# Interface edits in a nanobody designed against acylphosphatase

The target was an acylphosphatase from Pseudomonadota, a small enzyme that hydrolyses acyl phosphates. The site comprised neighbouring helices, the strands and loops beside them, and a proline- and alanine-rich stretch near the N-terminus. All structures and binding outcomes given here were predicted by computation, and none came from an experiment.

Target sequence: MTDDRSPDEDMSAPAARDAPAPVAGTAPGDRVTMALAITGRVQGVGYRWWFEGQARRYGLDGWVRNRRDGSVEALISGPRAAVQTVIRRAQDGPPAARVEAVRSSPAEAPDGPGFRRKPTV

Starting nanobody: QVQLQESGGGLVQPGGSLRLSCAASGFTFSEAILSWVRQAPGEGREWVSYIFADGDLIYYADSVKGRFTIARDNVKNTLYLLMDSLKSDDTAVYYCARHSEGGYSAWNSDKGVVWGQGTQVTVSS

Backbone model:
Amino acid sequence: MTDDRSPDEDMSAPAARDAPAPVAGTAPGDRVTMALAITGRVQGVGYRWWFEGQARRYGLDGWVRNRRDGSVEALISGPRAAVQTVIRRAQDGPPAARVEAVRSSPAEAPDGPGFRRKPTV
Amino acid sequence: QVQLQESGGGLVQPGGSLRLSCAASGFTFSEAILSWVRQAPGEGREWVSYIFADGDLIYYADSVKGRFTIARDNVKNTLYLLMDSLKSDDTAVYYCARHSEGGYSAWNSDKGVVWGQGTQVTVSS
């Protein structure tokens, strides 16, 4: 053990390639999870694909699906401000949609990571 | 491949200002969650600020609120940290970071985070 410094660690006094995770496990602010019920002209107009894009852009876990009653249902989970932003944008929808209401309520975190579209129920 | 290169560090007196830059390549910069993280001598890493894809959603650690400003230029693929009113406690190596895609559980962990090489900021009286 003559030199405890590897070549790839010396680039800037760095916590280089094997850095512990001081940022790991916490976004700024508390994680919240919200279930959404979205009504209006929201099926058959690309709403789920558009919503998925919004959720992914803000780094949220969860899912979105159509319901047989014509509504769209979603679950979104992540930092409070990011969740609030996606809820606000959900009122816009894609150009072909006509959103009449977005109702939100607290919910349990999603079962797994990432964001997905789920089958109609 | 993802590459991040910080610059703009240096020696500055208390109360002074610096601007850090992070030139980025190898990923879709405009869609990434990006951050500044710092590591003081003998300490663990401390997050400083996050900026989300749209640039309007920004977080700061309490220790830097009101003094530091994060900004992104999606045309130049460059992340900035503007540091004002510097204190000796701000002495650290500053890293920019690109967080993993794949939802909250992915980007909020250290798995798949890409770090730059770091730039030294020294605030000494």

Residues were numbered sequentially along each chain, not by an antibody scheme. In the starting complex, CDR2 residues Phe52 and Leu57 rested against target Tyr58, while binder Tyr50 and Tyr59 met target Pro28. CDR3 covered target Ala27, Gly59, Asp61 and Pro79. Each design was made from, and compared with, the current lead, initially the starting nanobody.

## 1. Positions 107 and 108

Tyrosine in place of Trp107 and tryptophan in place of Asn108 made the nanobody far less likely to bind, by the model. The original CDR3 residues had hydrogen-bonded to the target backbone at Gly59 and Ala27, respectively, and both touched target Ala27. No reliable pose emerged, but changing both side-chain shapes may have spoiled this close fit.

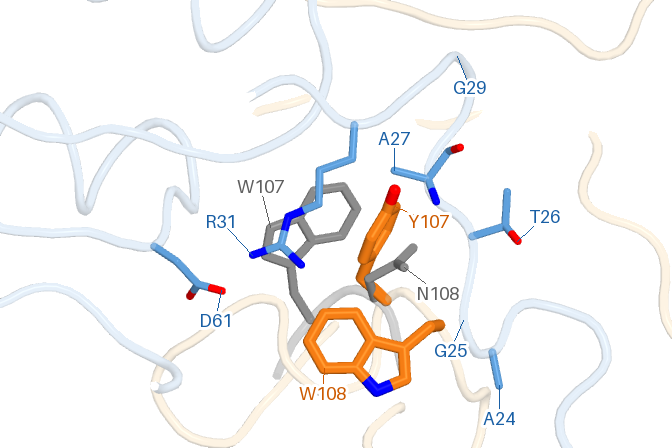
Binder Tyr107 and Trp108 overlaid on the earlier pose near target Thr26 and Ala27, with old side chains gray, new ones orange and target residues blue. Only one of the repeated predictions is pictured each time, with dashes for its possible hydrogen bonds; some don't hold up in repeat predictions, and the text doesn't count them.

## 2. Positions 105 and 110

With arginine in place of Ser105 and glutamate in place of Asp110, both in CDR3, the predicted likelihood of binding was about the same. Arg105 kept a backbone hydrogen bond to target Asp61 and reached the backbone of target Pro110, but sat near the like charge of target Arg31. Binder Glu110 met target Val23 as the pose shifted and framework contacts were lost. Gains and losses may have cancelled, and neither edit was kept.

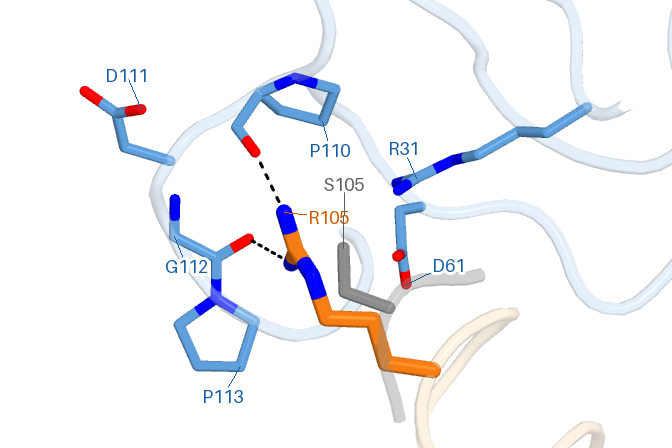
Arginine in place of binder Ser105, with target Arg31, Asp61 and Pro110.

## 3. Positions 50 and 107

The design with tryptophan in place of Tyr50 and lysine in place of Trp107 was, by the model, much less likely to bind. CDR2 Tyr50 had lain against target Pro28, and binder Trp107 against target Ala27, Gly59 and Pro79. A flexible cation is plausibly a poor match for that nonpolar surface, although the new pose was uncertain and either edit could have been responsible.

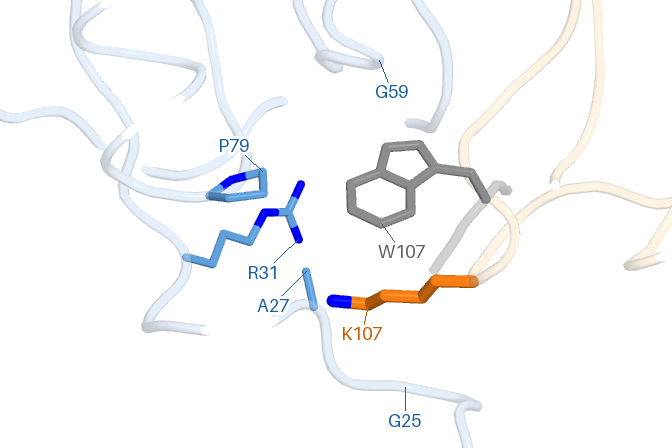
Lysine in place of binder Trp107, overlaid on the earlier pose beside target Ala27, Gly59 and Pro79.

## 4. Positions 50 and 103

Alanine in place of Tyr50 and leucine in place of Gly103 lowered the modelled likelihood of binding. Alanine removed the ring that had met target Pro28. Leucine added bulk where CDR3 had only grazed target Gly59, Leu60, Asp61 and Gly114. Lost packing or crowding could explain the result, but there was no dependable pose to check.

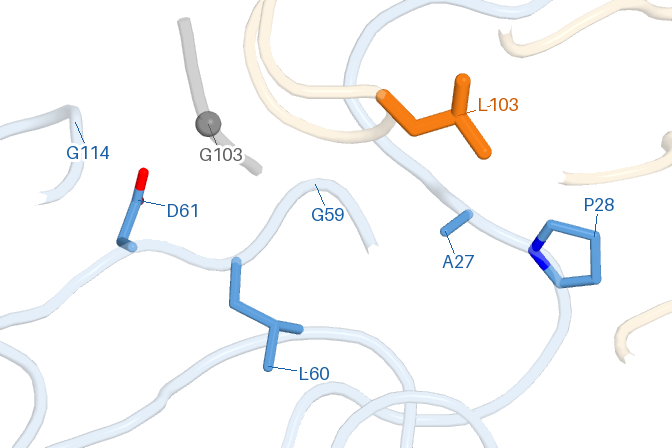
Leucine in place of binder Gly103, overlaid on the earlier pose near target Gly59, Leu60 and Asp61.

## 5. Positions 50 and 103

Methionine in place of Tyr50, together with arginine in place of Gly103, made binding far less likely in the model. The complex could not be placed with confidence. Methionine is hydrophobic but offers no flat ring for target Pro28, and arginine may have been too large where glycine had skirted the target.

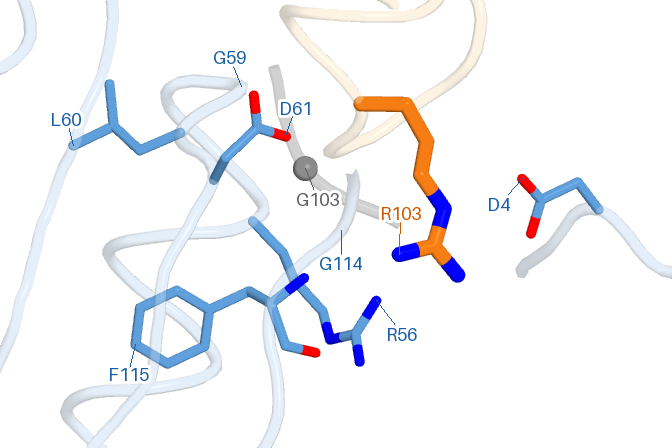
Arginine in place of binder Gly103, with target Arg56, Asp61 and Gly114.

## 6. Positions 105 and 108

With proline in place of Ser105 and aspartate in place of Asn108, binding was predicted to be much less likely. Ser105 had hydrogen-bonded to target Asp61, and Asn108 to the backbone of target Ala27. The pose was unresolved, but proline may have distorted CDR3, and aspartate lacks the side-chain hydrogen-bond donor of asparagine.

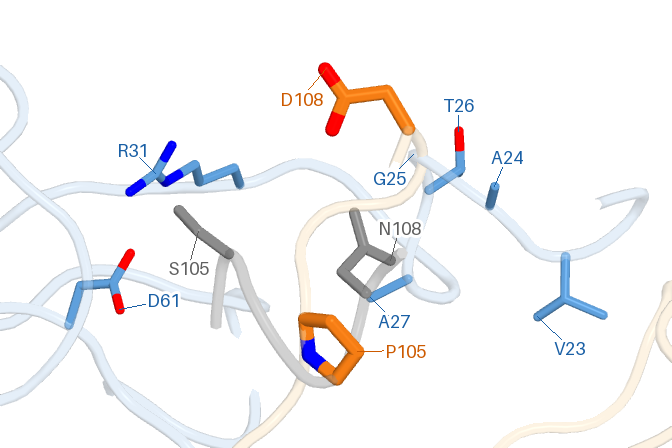
Binder Pro105 and Asp108 overlaid on the earlier pose, with target Thr26, Ala27 and Asp61.

## 7. Positions 52 and 109

Proline in place of Phe52 and arginine in place of Ser109 sharply reduced the computed likelihood of binding. Phe52 had contacted target Tyr58, whereas CDR3 Ser109 had no consistent partner. Proline may have bent the CDR2 backbone unfavourably, though without a trustworthy pose an effect of the added charge could not be excluded.

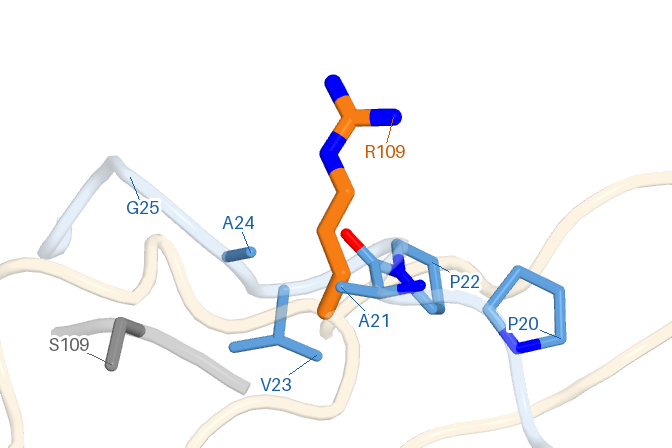
Arginine in place of binder Ser109, overlaid on the earlier pose near target Pro22 and Val23.

## 8. Positions 50 and 103

A nanobody with asparagine in place of Tyr50 and leucine in place of Gly103 was far less likely to bind, by the model. It gave no reliable pose. Design 4 carried the same leucine and lost less, suggesting that a polar amide suited the surroundings of target Pro28 even less than alanine did. The starting nanobody remained the current lead.

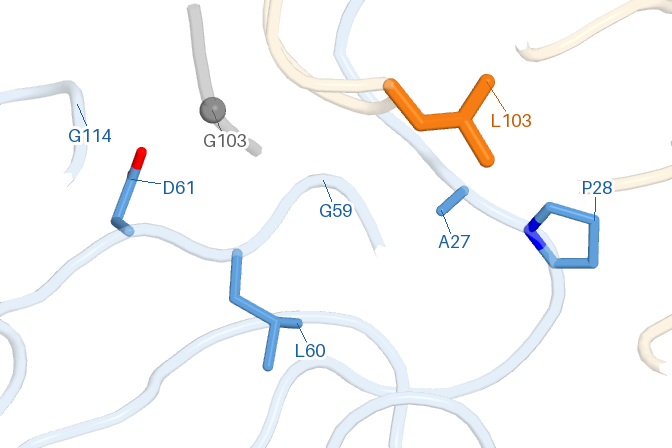
Leucine in place of binder Gly103, overlaid on the earlier pose beside target Gly59, Asp61 and Gly114.

## 9. Positions 52 and 54

Valine in place of Phe52 and phenylalanine in place of Asp54 made the nanobody more likely to bind, by the model. The smaller Val52 still touched target Tyr58. Phe54 gave up the aspartate's salt bridge to target Arg89 and instead lay against target Arg57, Tyr58 and Arg89. The pose shifted, bringing binder Glu31 and Ala53 against target Arg57.

Aromatic rings can pack against both tyrosine and arginine, so broader contact across this helical patch may have outweighed the lost ion pair. Both CDR2 edits were carried into the current lead, with their separate contributions unknown.

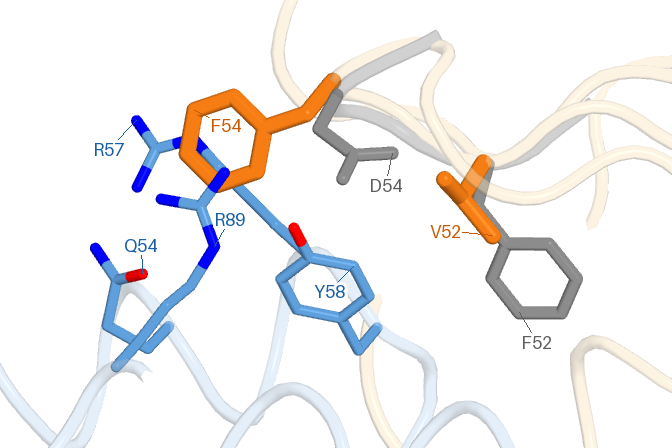
Binder Val52 and Phe54 with target Arg57, Tyr58 and Arg89, the old binder overlaid on the new pose.

## 10. Positions 54 and 59

With tryptophan in place of Phe54 and phenylalanine in place of Tyr59, the model rated binding less likely. In a shifted pose, both CDR2 residues kept their partners, while Trp54 added target Gln54 and Phe59 added target Pro79. These contacts did not explain the decline.

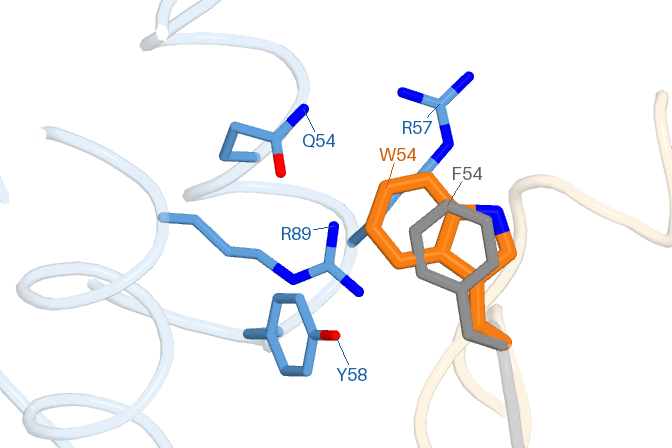
Tryptophan in place of binder Phe54 near target Gln54, Arg57 and Tyr58, the old binder overlaid on the new pose.

## 11. Positions 56 and 109

Asparagine in place of Asp56 and phenylalanine in place of Ser109 left the design much less likely to bind in the prediction. In the current lead, CDR2 Asp56 hydrogen-bonded to target Tyr58 and formed a salt bridge with target Arg89. Losing that charge may have been costly, as may adding a large ring where serine had no regular contact. The new pose was too uncertain to distinguish these effects.

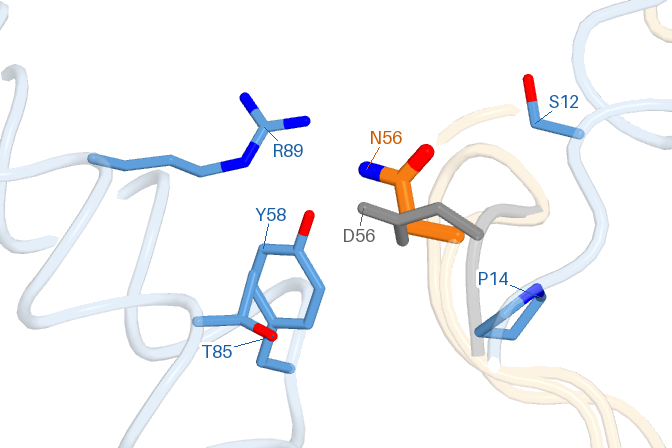
Asparagine in place of binder Asp56, overlaid on the earlier pose with target Tyr58 and Arg89.

## 12. Positions 51 and 104

For histidine in place of Ile51 and aspartate in place of Tyr104, the predicted likelihood of binding fell steeply. CDR2 Ile51 had made no lasting target contact, but CDR3 Tyr104 had nestled among target Ala27, Arg31, Gly78 and Pro79. No credible pose was found. Aspartate may have sacrificed that packing and repelled target Asp61, while histidine may have disturbed the nanobody's own fold.

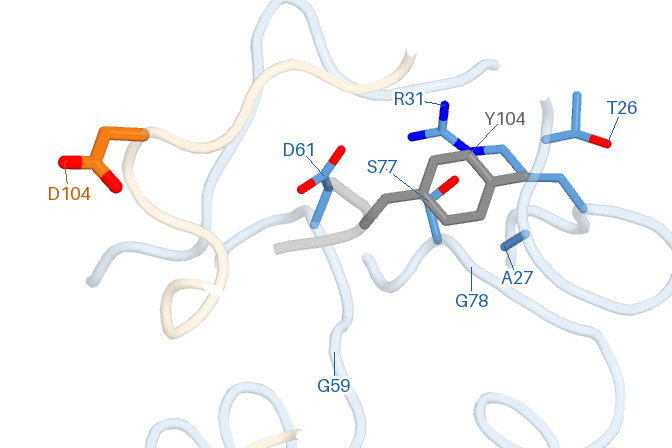
Aspartate in place of binder Tyr104, overlaid on the earlier pose near target Arg31, Asp61 and Gly78.

## 13. Positions 56 and 104

Lysine in place of Asp56 with glutamine in place of Tyr104 gave a design far less likely to bind, by the model. Its pose was indeterminate. Lysine reversed the charge facing target Arg89, and glutamine put a polar group where a ring had met target Pro79, so either could have contributed.

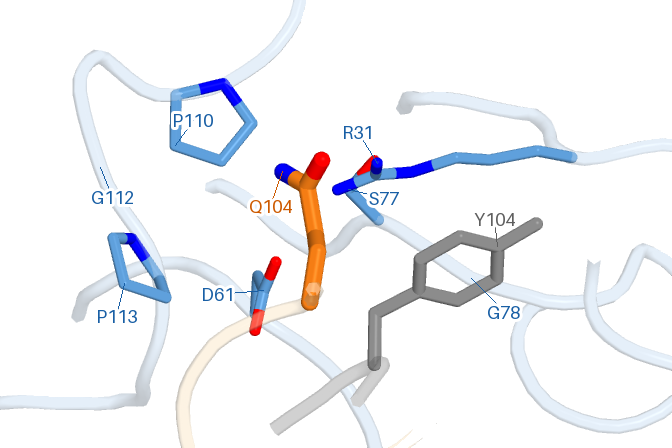
Glutamine in place of binder Tyr104, overlaid on the earlier pose with target Arg31, Asp61 and Gly78.

## 14. Positions 52 and 54

Phenylalanine in place of Val52 and glutamate in place of Phe54 made binding less likely, according to the model. The restored Phe52 touched target Tyr58 and Ala82, and Glu54 formed a salt bridge with target Arg57. However, the pose moved, CDR1 Glu31 lost its own bridge to that arginine, and binder Trp107 left target Pro28. The new ion pair thus seemed merely to replace an existing one, at the expense of aromatic packing.

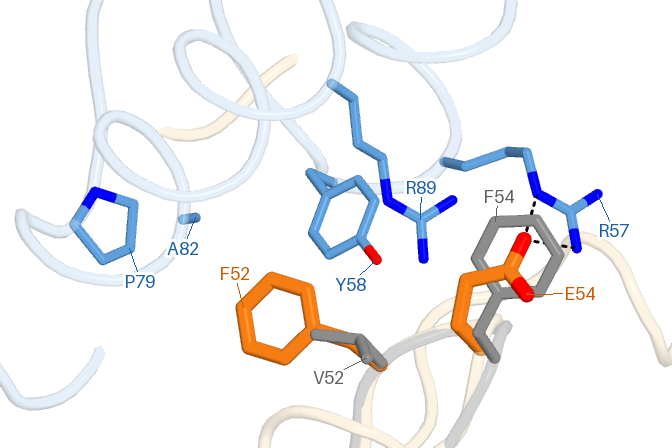
Binder Phe52 and Glu54 with target Arg57, Tyr58 and Ala82, the old binder overlaid on the new pose.

## 15. Positions 56 and 102

With glutamate in place of Asp56 and methionine in place of Gly102, the nanobody was computed to be far less likely to bind. The longer acid left target Tyr58 and Arg89 to pair with target Arg57. In the altered pose, binder Glu31 lost that arginine and binder Phe54 lost target Tyr58. A backbone hydrogen bond between CDR3 Met102 and target Gly114 apparently did not compensate, suggesting that the acid's reach mattered as well as its charge.

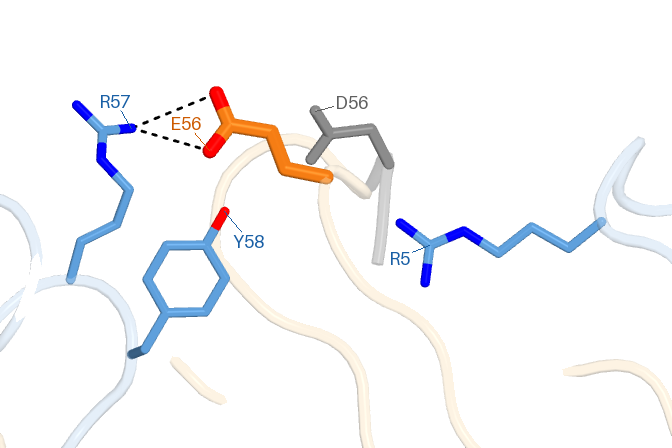
Glutamate in place of binder Asp56 near target Arg57 and Tyr58, the old binder overlaid on the new pose.

## 16. Positions 53 and 58

Proline in place of Ala53 and threonine in place of Ile58, both in CDR2, reduced the modelled chance of binding. Pro53 still met target Arg57, and binder position 58 had no persistent partner before or after. A shift in pose cost binder Glu31 its packing against target Arg57 but brought binder Ser105 against target Pro113. This exchange offered no clear explanation, and design 9 remained the current lead.

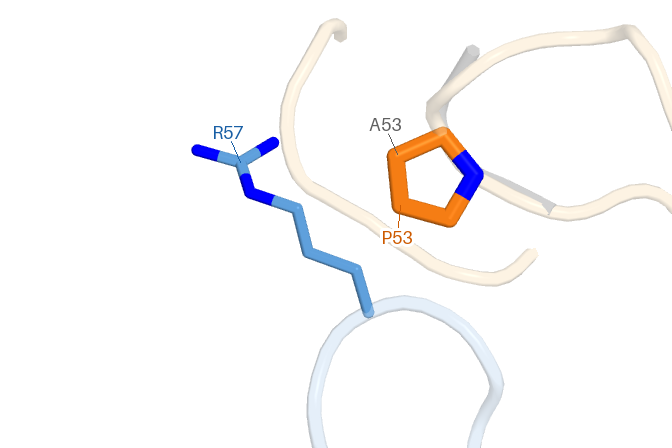
Proline in place of binder Ala53 beside target Arg57, the old binder overlaid on the new pose.

## 17. Positions 59 and 110

The design with tryptophan in place of Tyr59 and glutamate in place of Asp110 was more likely to bind, by the model. Trp59 kept the contact with target Pro28, hydrogen-bonded to its backbone and extended to target Pro79. Glu110 rested on target Pro22, whereas the aspartate had only brushed target Val23. As the pose adjusted, binder Ile33 met target Gly59 and binder Ser105 met target Pro113, while binder Phe54 left target Arg89.

An indole offers both a broad face for prolines and a hydrogen-bond donor, which may explain the gain, although the edits were not separated. Both entered the current lead.

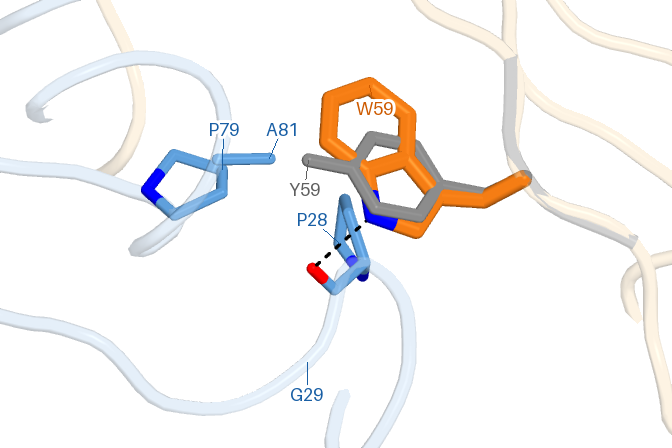
Tryptophan in place of binder Tyr59 with target Pro28 and Pro79, the old binder overlaid on the new pose.

## 18. Positions 104 and 111

Valine in place of Tyr104 and asparagine in place of Lys111 left the design about as likely to bind, by the model. Val104 retained only the contact with target Pro79, and CDR3 position 111 remained without a stable partner. In the shifted pose, binder Ile33 and Ser105 also lost contacts. Given designs 12 and 13, nonpolar packing at binder position 104 may have mattered more than the ring itself. Neither edit was kept.

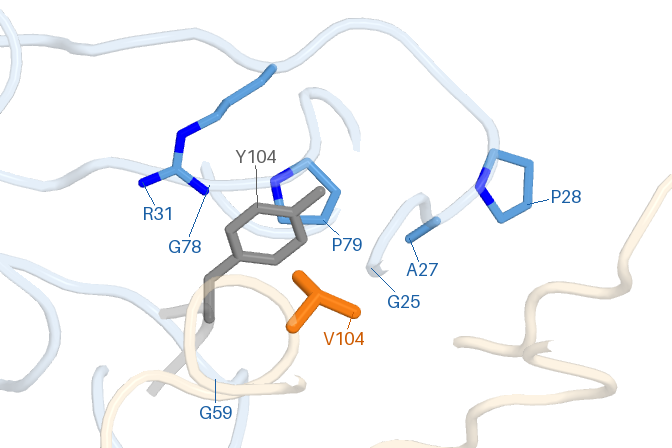
Valine in place of binder Tyr104, with target Arg31, Gly78 and Pro79.

## Resulting nanobody and target preferences

Design 17 was the best overall, differing from the start by Val52, Phe54, Trp59 and Glu110. By the model it was far more likely to bind than the starting nanobody, although its interface was predicted with only moderate confidence.

Final nanobody: QVQLQESGGGLVQPGGSLRLSCAASGFTFSEAILSWVRQAPGEGREWVSYIVAFGDLIWYADSVKGRFTIARDNVKNTLYLLMDSLKSDDTAVYYCARHSEGGYSAWNSEKGVVWGQGTQVTVSS

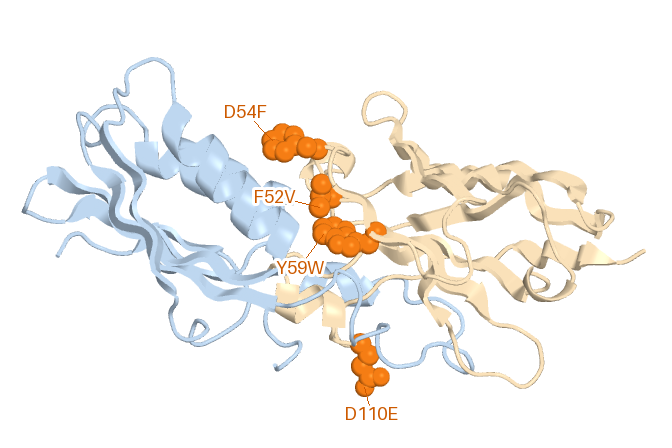
The final complex, with the target pale blue, the binder pale orange and side chains that differ from the start as orange spheres.

Because edits came in pairs, preferences at single positions were inferences. Around target Arg57 and Tyr58, the predictions favoured a largely hydrophobic CDR2 surface of Val52, Ala53, Phe54 and Leu57. Binder acids flanked it, with Glu31 pairing with the arginine and the short Asp56 hydrogen-bonding to the tyrosine. Target Pro28 and Pro79 were best served by binder aromatics, namely Tyr50, Trp59 and Trp107, with tyrosine or valine at binder position 104. Near target Asp61 and Gly114, the favoured CDR3 kept Gly102, Gly103 and a hydrogen-bonding residue at 105.

The predictions disfavoured binders that replaced Tyr50, Asp56 or Trp107, enlarged Gly103, carried an acid or tryptophan at 54, or put aspartate or glutamine at 104. They also argued against proline at binder positions 52, 53 and 105.